Researcher: The target is a KTSC domain-containing protein from Chloroflexota.

Target sequence: MDDISTHTLAESDSYAIWTTVEDDGETIYHFELGSVTLHFFKEEWDELTGLIQAAANGGGSSKKRR

Starting antibody Fv: VH: EVQLVESGGGLVQPGRSLRLSCTASGFTFSNAFMSWVRQAPGKGLEWVAEIKNKANNYHTEYAESVKGRFTISRDDSKSIVYLQMNSLRTEDTALYYCTRNEISIFIGELLQTQHFDVWGKGTTVTVSS VL: DIQMTQSPSSVSASVGDRVTITCRASQSIDKKLNWYQQKPGKAPKLLIYAASYVQSGVPSRFSGSGSGTDFTLTISSLQPEDFASYFCQQADSYPATFGGGTKVEME

The two are predicted to dock like this:
Amino acid sequence: MDDISTHTLAESDSYAIWTTVEDDGETIYHFELGSVTLHFFKEEWDELTGLIQAAANGGGSSKKRR
Amino acid sequence: EVQLVESGGGLVQPGRSLRLSCTASGFTFSNAFMSWVRQAPGKGLEWVAEIKNKANNYHTEYAESVKGRFTISRDDSKSIVYLQMNSLRTEDTALYYCTRNEISIFIGELLQTQHFDVWGKGTTVTVSS
Amino acid sequence: DIQMTQSPSSVSASVGDRVTITCRASQSIDKKLNWYQQKPGKAPKLLIYAASYVQSGVPSRFSGSGSGTDFTLTISSLQPEDFASYFCQQADSYPATFGGGTKVEME
Repeated sequence: MDDISTHTLAESDSYAIWTTVEDDGETIYHFELGSVTLHFFKEEWDELTGLIQAAANGGGSSKKRR
Repeated sequence: EVQLVESGGGLVQPGRSLRLSCTASGFTFSNAFMSWVRQAPGKGLEWVAEIKNKANNYHTEYAESVKGRFTISRDDSKSIVYLQMNSLRTEDTALYYCTRNEISIFIGELLQTQHFDVWGKGTTVTVSS
Repeated sequence: DIQMTQSPSSVSASVGDRVTITCRASQSIDKKLNWYQQKPGKAPKLLIYAASYVQSGVPSRFSGSGSGTDFTLTISSLQPEDFASYFCQQADSYPATFGGGTKVEME
């Protein structure tokens, strides 16, 4: 009834992506990269994954950043 | 399984030297920052030293109480971190823990911090006449 | 050096009790505060990092709060395995420093 809700989204031999739900209902995305873990709120996570998907597909016009 | 195993503790007289070793397994040791933390009998915890990884030029930091006497070092090929303890004093008597520093970066909060997420069982150093 | 003042130094509690431990930093450390549990004869175990994030594998009855100088560890319903000593530790600046500890014991 009071267990932390931890859900693995993906993992490899070296890395893992998992989520927790905080007391206020906020979902935190954890991207474990060895001895460094990156933590995202949903909004930042969705933006990141969208960019990664676009880059991996190599689609459309390239978009340059300054 | 992530593991840290310390060795090299013992009973020594004041002014003598001792070298502690910590053998790591179950993670990419060469990327990790490592620390030593000690605990005097019946007392609290005291951070002693930290060593960073190769990308950070193996930078080291020391508690003031040990600076100039203790040297932290590492051998990435053997996955070992060392603590060379010179000019030992009775106040250095403690259980010495090897720890791994885990780094957390919170993108939305723009916060970067560290914590000791893995600890060994410790090795005892007793400095006594 | 940042001094960490932890209180109380000990508390007697019963299974099912709500236990609150406080930690005060001598200067602002943002949220760079960690909590550890230590049972007799054992190494410390990380419970909470960055003030409020619960380490994987730690029961949800453990929670942390605070920012700046004042921090709290709460055990919402004490269990038999929670009788132990608890330490806070700041990670804002070198040297890393720990609070003096709080012993939670059965009474």

Modeller: All structures here are computed, and their effects on binding are predicted, not measured.

Researcher: With each chain numbered sequentially, H: and L: marking the heavy and light chains and target residues unprefixed, what does H:E102→T/H:I107→L/L:V54→L do?

Modeller: It underperforms the starting design in silico. Beforehand, H:E102 hydrogen-bonds to T37, H:I107 pairs its backbone with H39 and rests against F40, and L:V54 touches I4. The variant has no reliable placement on the target, so I cannot tell which change is responsible.

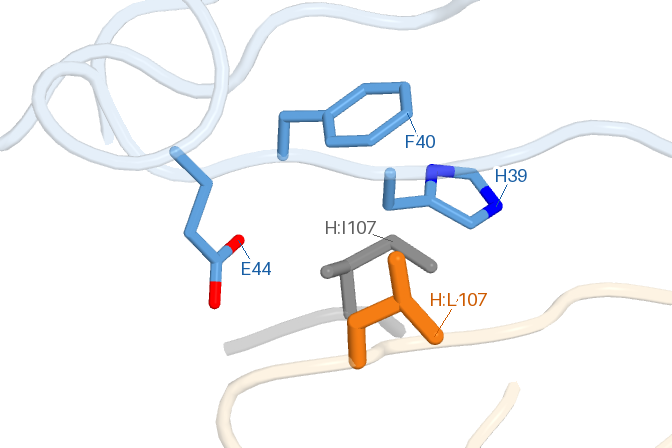
H:I107→L near H39, F40 and E44, with the old side chain gray, the new one orange and target residues blue. In every panel, a dashed line is a polar contact in that particular model; a bond that most other predictions lack is treated as absent in the text.

Researcher: What about the framework change L:Y49→T?

Modeller: It is predicted to be advantageous and becomes the baseline. The tyrosine lies against H39, whereas threonine makes no lasting target contact. Elsewhere, L:S60 gains a backbone hydrogen bond with D3 and contact with S5, although H:E102 now sits near the similarly charged E32. Removing the bulky ring may let the light chain settle more comfortably.

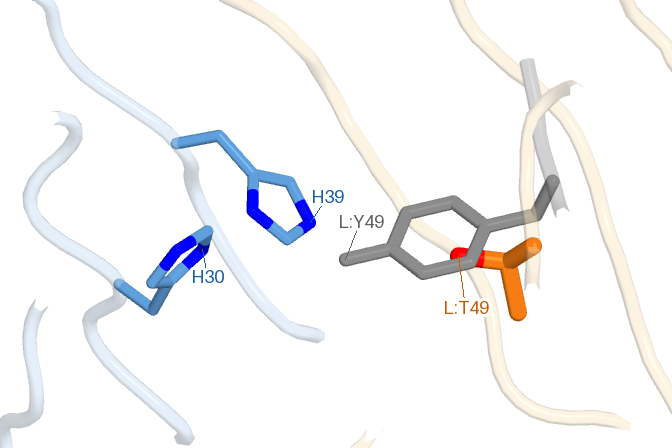
L:Y49→T beside target H30 and H39.

Researcher: From that baseline, how does H:I105→T fare?

Modeller: It is expected to be a much weaker binder. This CDR-H3 isoleucine pairs its backbone with T37 and H39 along a target strand, while its side chain meets L38. The new arrangement is uncertain, but a smaller, polar threonine probably gives up hydrophobic packing that supports the pairing.

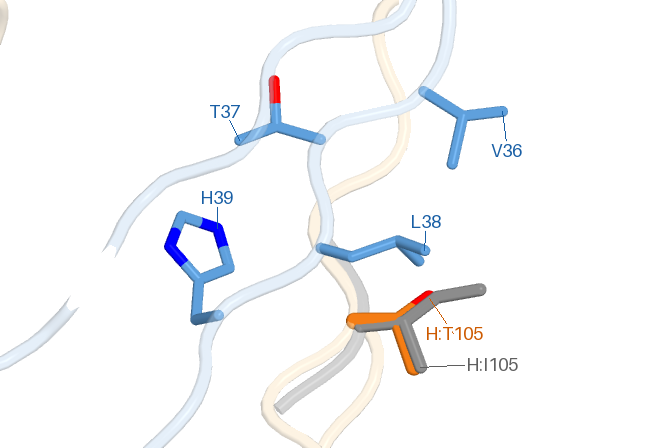
H:I105→T along the target strand from V36 to H39.

Researcher: And H:E102→Q/H:I105→F/H:F106→I?

Modeller: That step is predicted to destabilize the complex. The original side chains contact S35 and T37, L38, and H39, respectively. Glutamine removes a charge near E32, while the other changes move an aromatic ring one place along the loop. No dependable bound structure emerges, and their effects cannot be separated.

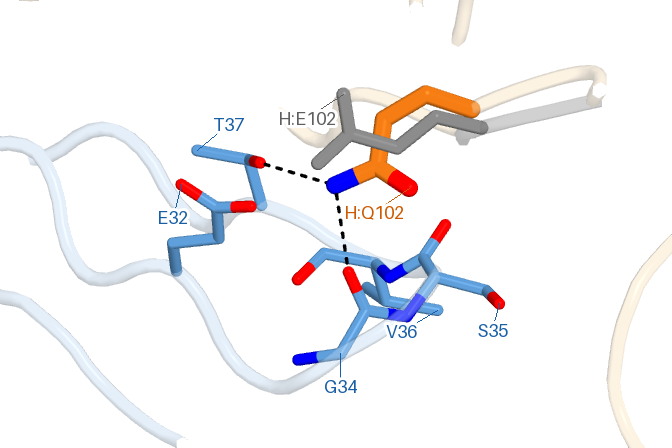
H:E102→Q with target E32, S35 and T37.

Researcher: What happens with H:I105→T/H:G108→Y/L:S56→M?

Modeller: It underperforms badly in silico. H:G108 only grazes H39, F41 and E44, as L:S56 does T6 and W18. Larger residues might reach further, but the variant cannot be placed with confidence. Since H:I105→T is already predicted to be very damaging alone, it could account for the loss.

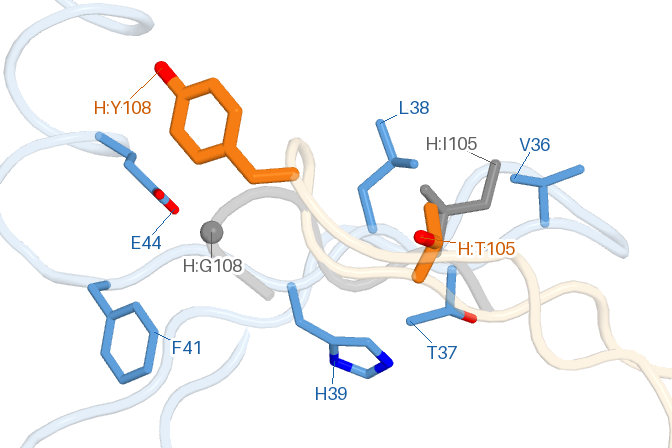
H:I105→T/H:G108→Y near target L38, H39, F41 and E44.

Researcher: How does H:I103→Y compare?

Modeller: A weaker binder is expected. Tyrosine keeps the isoleucine's backbone hydrogen bonds with S35 and T37, and contacts even appear between H:I105 and V36 and between L:S56 and W18. The contacts do not explain this result.

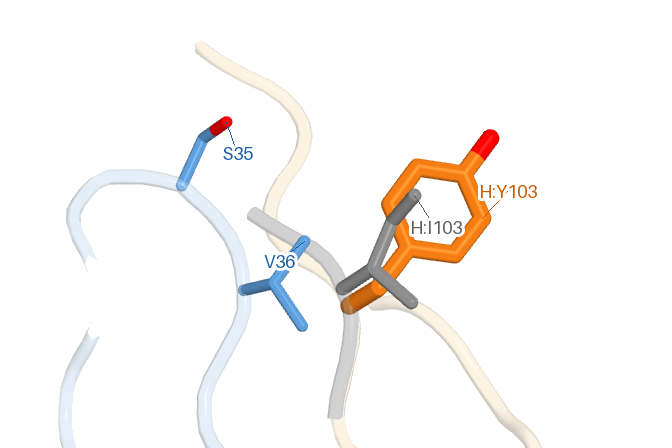
H:I103→Y next to target S35 and V36.

Researcher: What comes of H:K52→E/H:E102→T/L:A91→S?

Modeller: The combination is predicted to be severely damaging. Neither H:K52 in CDR-H2 nor L:A91 in CDR-L3 consistently touches the target, while H:E102 engages S35 and T37. The changes might disturb that contact or the support beneath the loops, but the modelled complex is too uncertain to say.

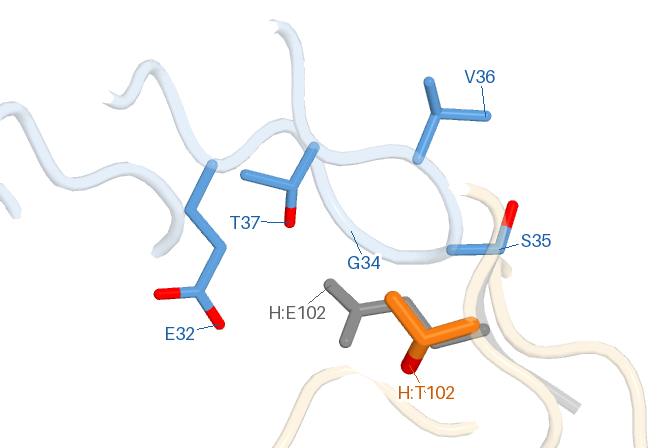
H:E102→T beside target E32, S35 and T37.

Researcher: And H:I105→H on its own?

Modeller: It is predicted to destabilize the complex greatly, and no clear binding arrangement remains. Histidine puts a polar ring where isoleucine meets L38. Together with the threonine result, this suggests that the site needs a nonpolar side chain.

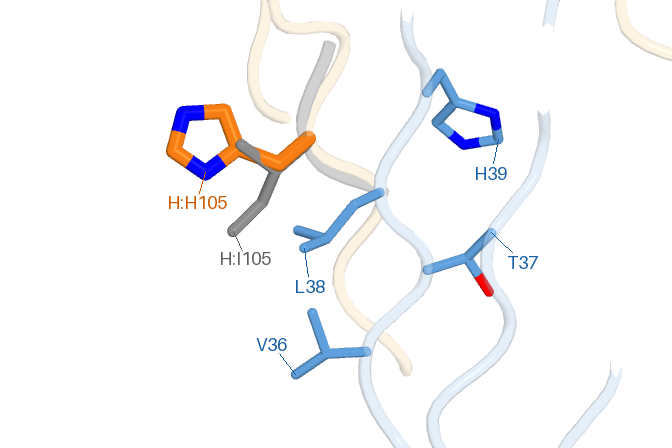
H:I105→H with target V36, T37, L38 and H39.

Researcher: What does H:N31→D/H:F106→M/L:S56→I do?

Modeller: It underperforms the baseline in silico. H:D31 in CDR-H1 skims S35 just as the asparagine does, and H:M106 retains contact with H39. L:I56 sits more firmly against W18, and L:Y53 reaches H39. Losing an aromatic ring or adding negative charge against an acidic target might cost something, but the contacts show no clear cause.

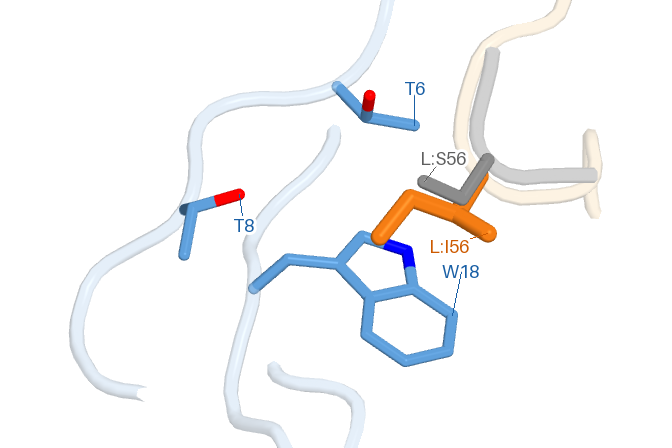
L:S56→I near target T6, T8 and W18.

Researcher: How about H:E102→H?

Modeller: This is expected to be a much stronger binder, and it becomes the baseline. Glutamate touches S35 and hydrogen-bonds to T37, but holds its negative charge close to E32. Histidine preserves the S35 and T37 interactions and adds packing against V36. Relief of charge repulsion, together with that closer fit, probably explains the gain.

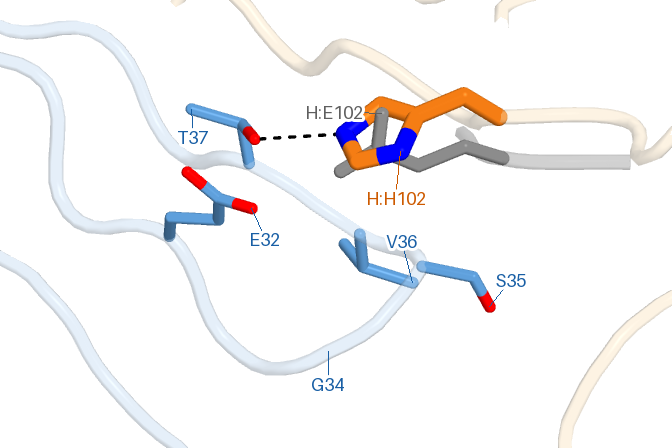
H:E102→H among target E32, S35, V36 and T37.

Researcher: With that histidine in place, what about H:N31→D/H:I107→M/L:Y53→S?

Modeller: That step is predicted to be highly damaging. The binder shifts, and H:M107 lies against F41 and E44, without the isoleucine's backbone bond to H39 or its F40 contact. L:S53 loses the tyrosine's hold on I28, H:E109 leaves F41, and H:D31 only brushes S35 and V36. New contacts from H:H102 to E32 and G34, and from H:F106 to F40, apparently fail to compensate.

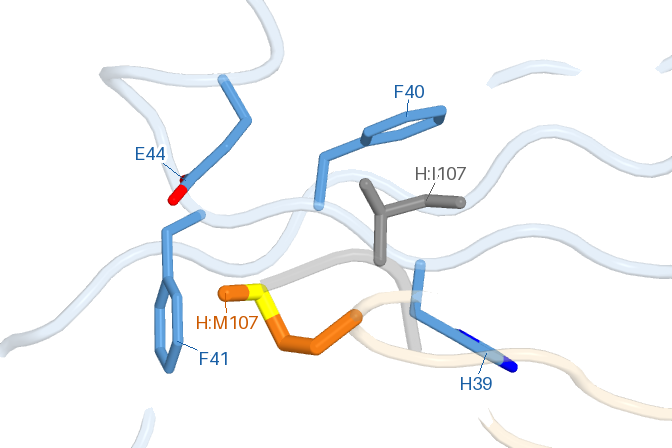
H:I107→M with target H39, F40, F41 and E44.

Researcher: And H:H102→E/H:I103→N/H:I107→M?

Modeller: It underperforms by a wide margin in silico. All the replaced residues help hold the target stretch from S35 to F40, and the variant has no trustworthy bound position. Restoring glutamate presumably brings back repulsion from E32, though the other changes may contribute.

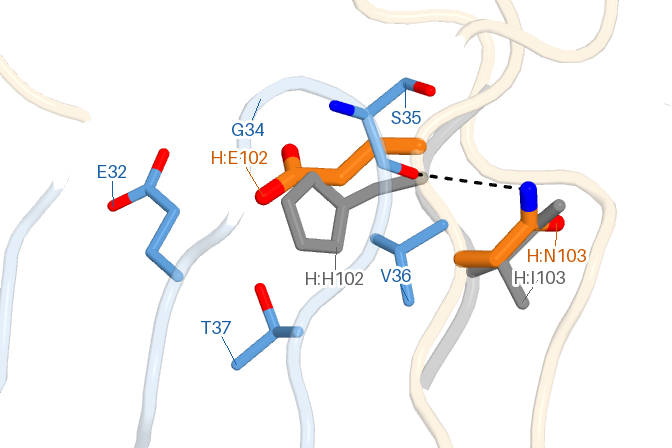
H:H102→E/H:I103→N near target E32, S35, V36 and T37.

Researcher: How does H:R100→H/H:I107→M/H:G108→R fare?

Modeller: It is predicted to stabilize the complex, so all three changes enter the baseline. H:H100 touches and hydrogen-bonds to S35, where the arginine has no stable target contact. H:M107 keeps the H39 backbone bond and F40 packing while also reaching L38. In place of glycine's backbone bond to E44, H:R108 forms salt bridges with the helical E43 and E44 and leans on F41, which H:E109 releases. Each change is chemically plausible, but none can be credited alone.

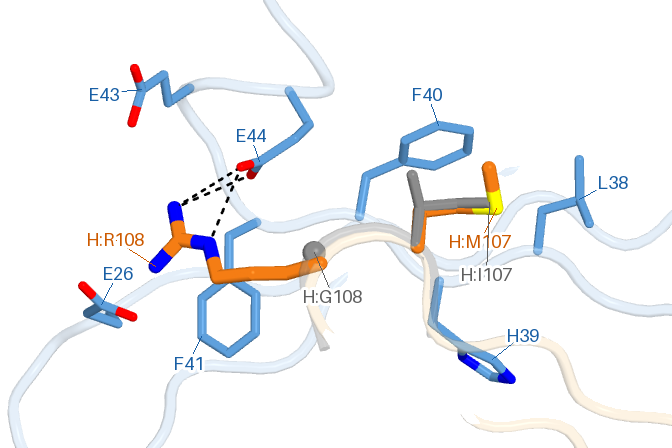
H:I107→M/H:G108→R with target L38, F40, F41, E43 and E44.

Researcher: From there, what does H:S104→L/H:M107→F/H:R108→N give?

Modeller: The prediction is a far weaker binder, with no well-defined placement. Leucine lacks the hydroxyl of H:S104, which hydrogen-bonds to H39. Phenylalanine is more rigid than the methionine fitted against L38 and F40, and neutral asparagine cannot form the salt bridges to E43 and E44. Any of these could matter.

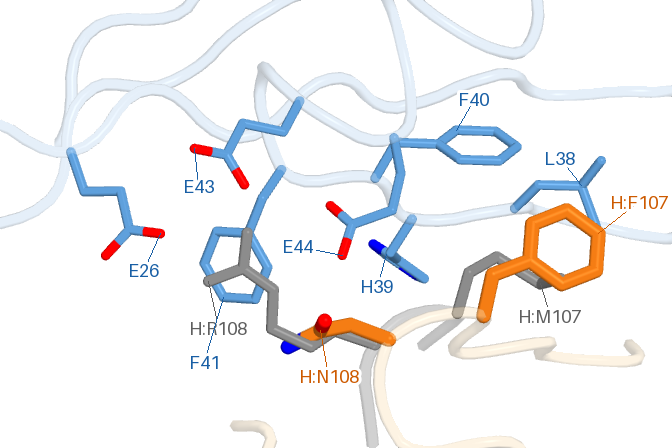
H:M107→F/H:R108→N beside target L38, F40, E43 and E44.

Researcher: What about H:S104→R alone?

Modeller: It is predicted to be damaging. Serine nestles against H39 and hydrogen-bonds to it, whereas arginine makes only glancing contact with T37 and H39. The light chain gains contacts with D2 and I4, but L:Y53 loses I28. The long side chain seems poorly suited to such a close-range interaction.

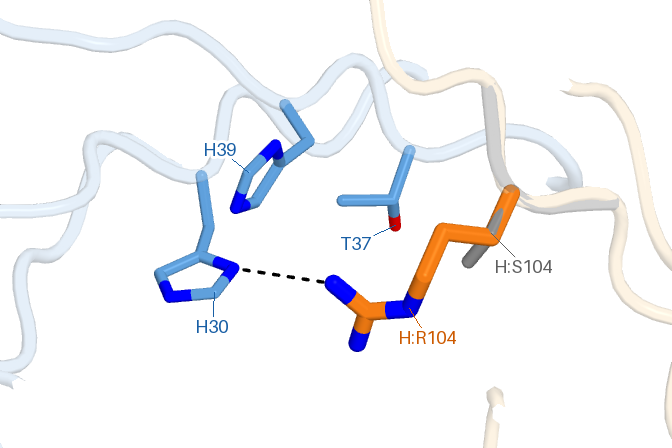
H:S104→R near target H30, T37 and H39.

Researcher: And H:S104→P/H:F106→V/L:Y53→V?

Modeller: Strong destabilization is predicted. In the baseline, H:S104 and H:F106 both engage H39, and L:Y53 covers I28. Proline removes the hydroxyl and constrains the backbone within the paired segment, while the valines shorten aromatic side chains. These remain possible causes, since the variant's bound structure is unresolved.

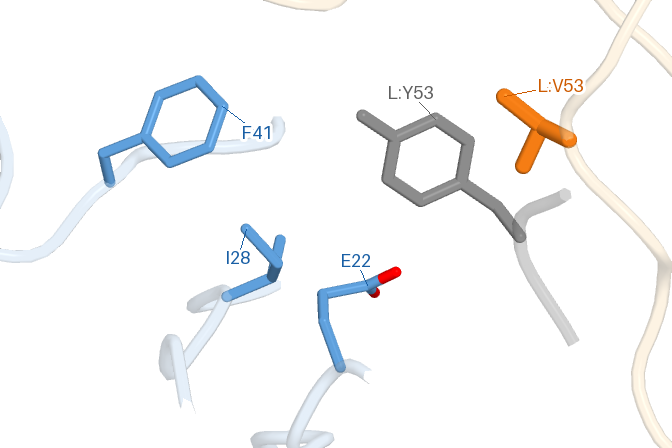
L:Y53→V with target E22, I28 and F41.

Researcher: How does H:S104→T do?

Modeller: It underperforms heavily in silico. Threonine still touches H39 but loses the hydrogen bond, and a new salt bridge from H:R108 to E26 does not rescue it. The extra methyl may misorient the hydroxyl. Arginine loses that bond too, so the contacts leave threonine's larger penalty unexplained.

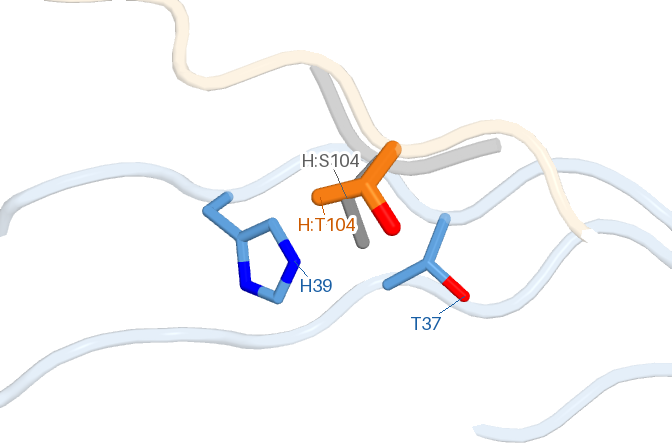
H:S104→T beside target T37 and H39.

Researcher: What happens with L:S56→T?

Modeller: It is predicted to be tolerated, with essentially no difference, so the baseline keeps serine. At this CDR-L2 position, threonine retains contact with W18 and adds T6. Elsewhere H:R108 reaches E26, L:V54 meets I4 and L:S60 bonds to the backbone of D2. Additional contacts need not improve predicted binding.

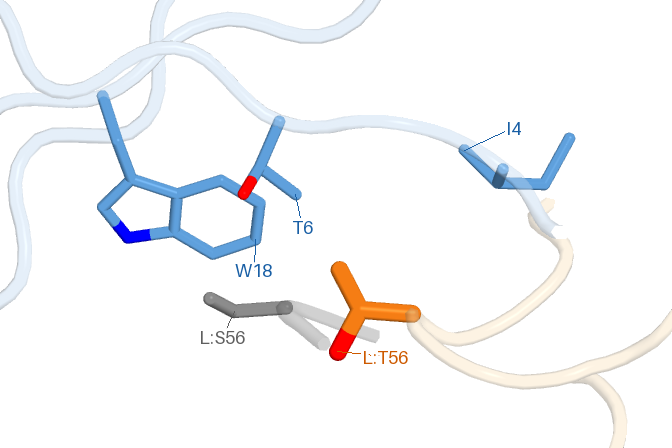
L:S56→T near target I4, T6 and W18.

Researcher: Which design comes out best overall?

Modeller: The one carrying H:R100→H/H:E102→H/H:I107→M/H:G108→R/L:Y49→T. It is expected to be a much stronger binder than the start, and its interface is modelled with confidence.

Its sequence: VH: EVQLVESGGGLVQPGRSLRLSCTASGFTFSNAFMSWVRQAPGKGLEWVAEIKNKANNYHTEYAESVKGRFTISRDDSKSIVYLQMNSLRTEDTALYYCTHNHISIFMRELLQTQHFDVWGKGTTVTVSS VL: DIQMTQSPSSVSASVGDRVTITCRASQSIDKKLNWYQQKPGKAPKLLITAASYVQSGVPSRFSGSGSGTDFTLTISSLQPEDFASYFCQQADSYPATFGGGTKVEME

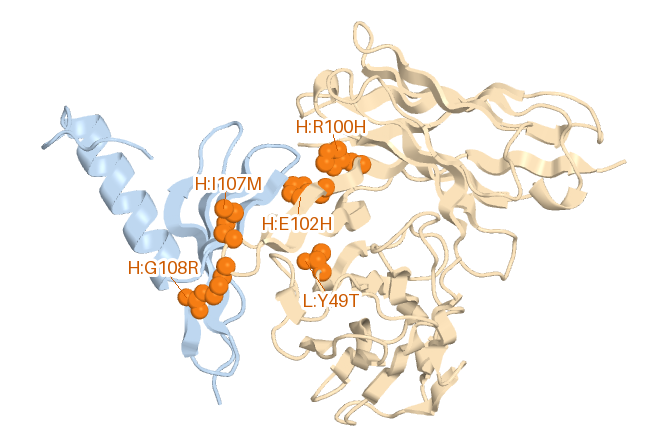
The whole final complex, with the target pale blue, the binder pale orange and side chains that differ from the start as orange spheres.

Researcher: So what does this target want from a binder?

Modeller: The predictions favor a CDR-H3 that runs alongside the target strand, with the backbones of H:I103, H:I105 and H:M107 bonding to the stretch through S35, T37 and H39. Single changes support histidine at H:102 near the acidic E32, isoleucine over tyrosine at H:103, a small hydrogen-bonding serine at H:104, and hydrophobic isoleucine at H:105 against L38.

As a group, the predictions also favor histidine at H:100 by S35, flexible methionine at H:107 against L38 and F40, and positive arginine at H:108 facing E43 and E44. The aromatic H:F106 and L:Y53 remain against H39 and I28, though no step isolates their value, and threonine is preferred to tyrosine at L:49. The things to avoid, by these predictions, are negative charge beside E32, polar side chains at H:105 and extra bulk at H:104.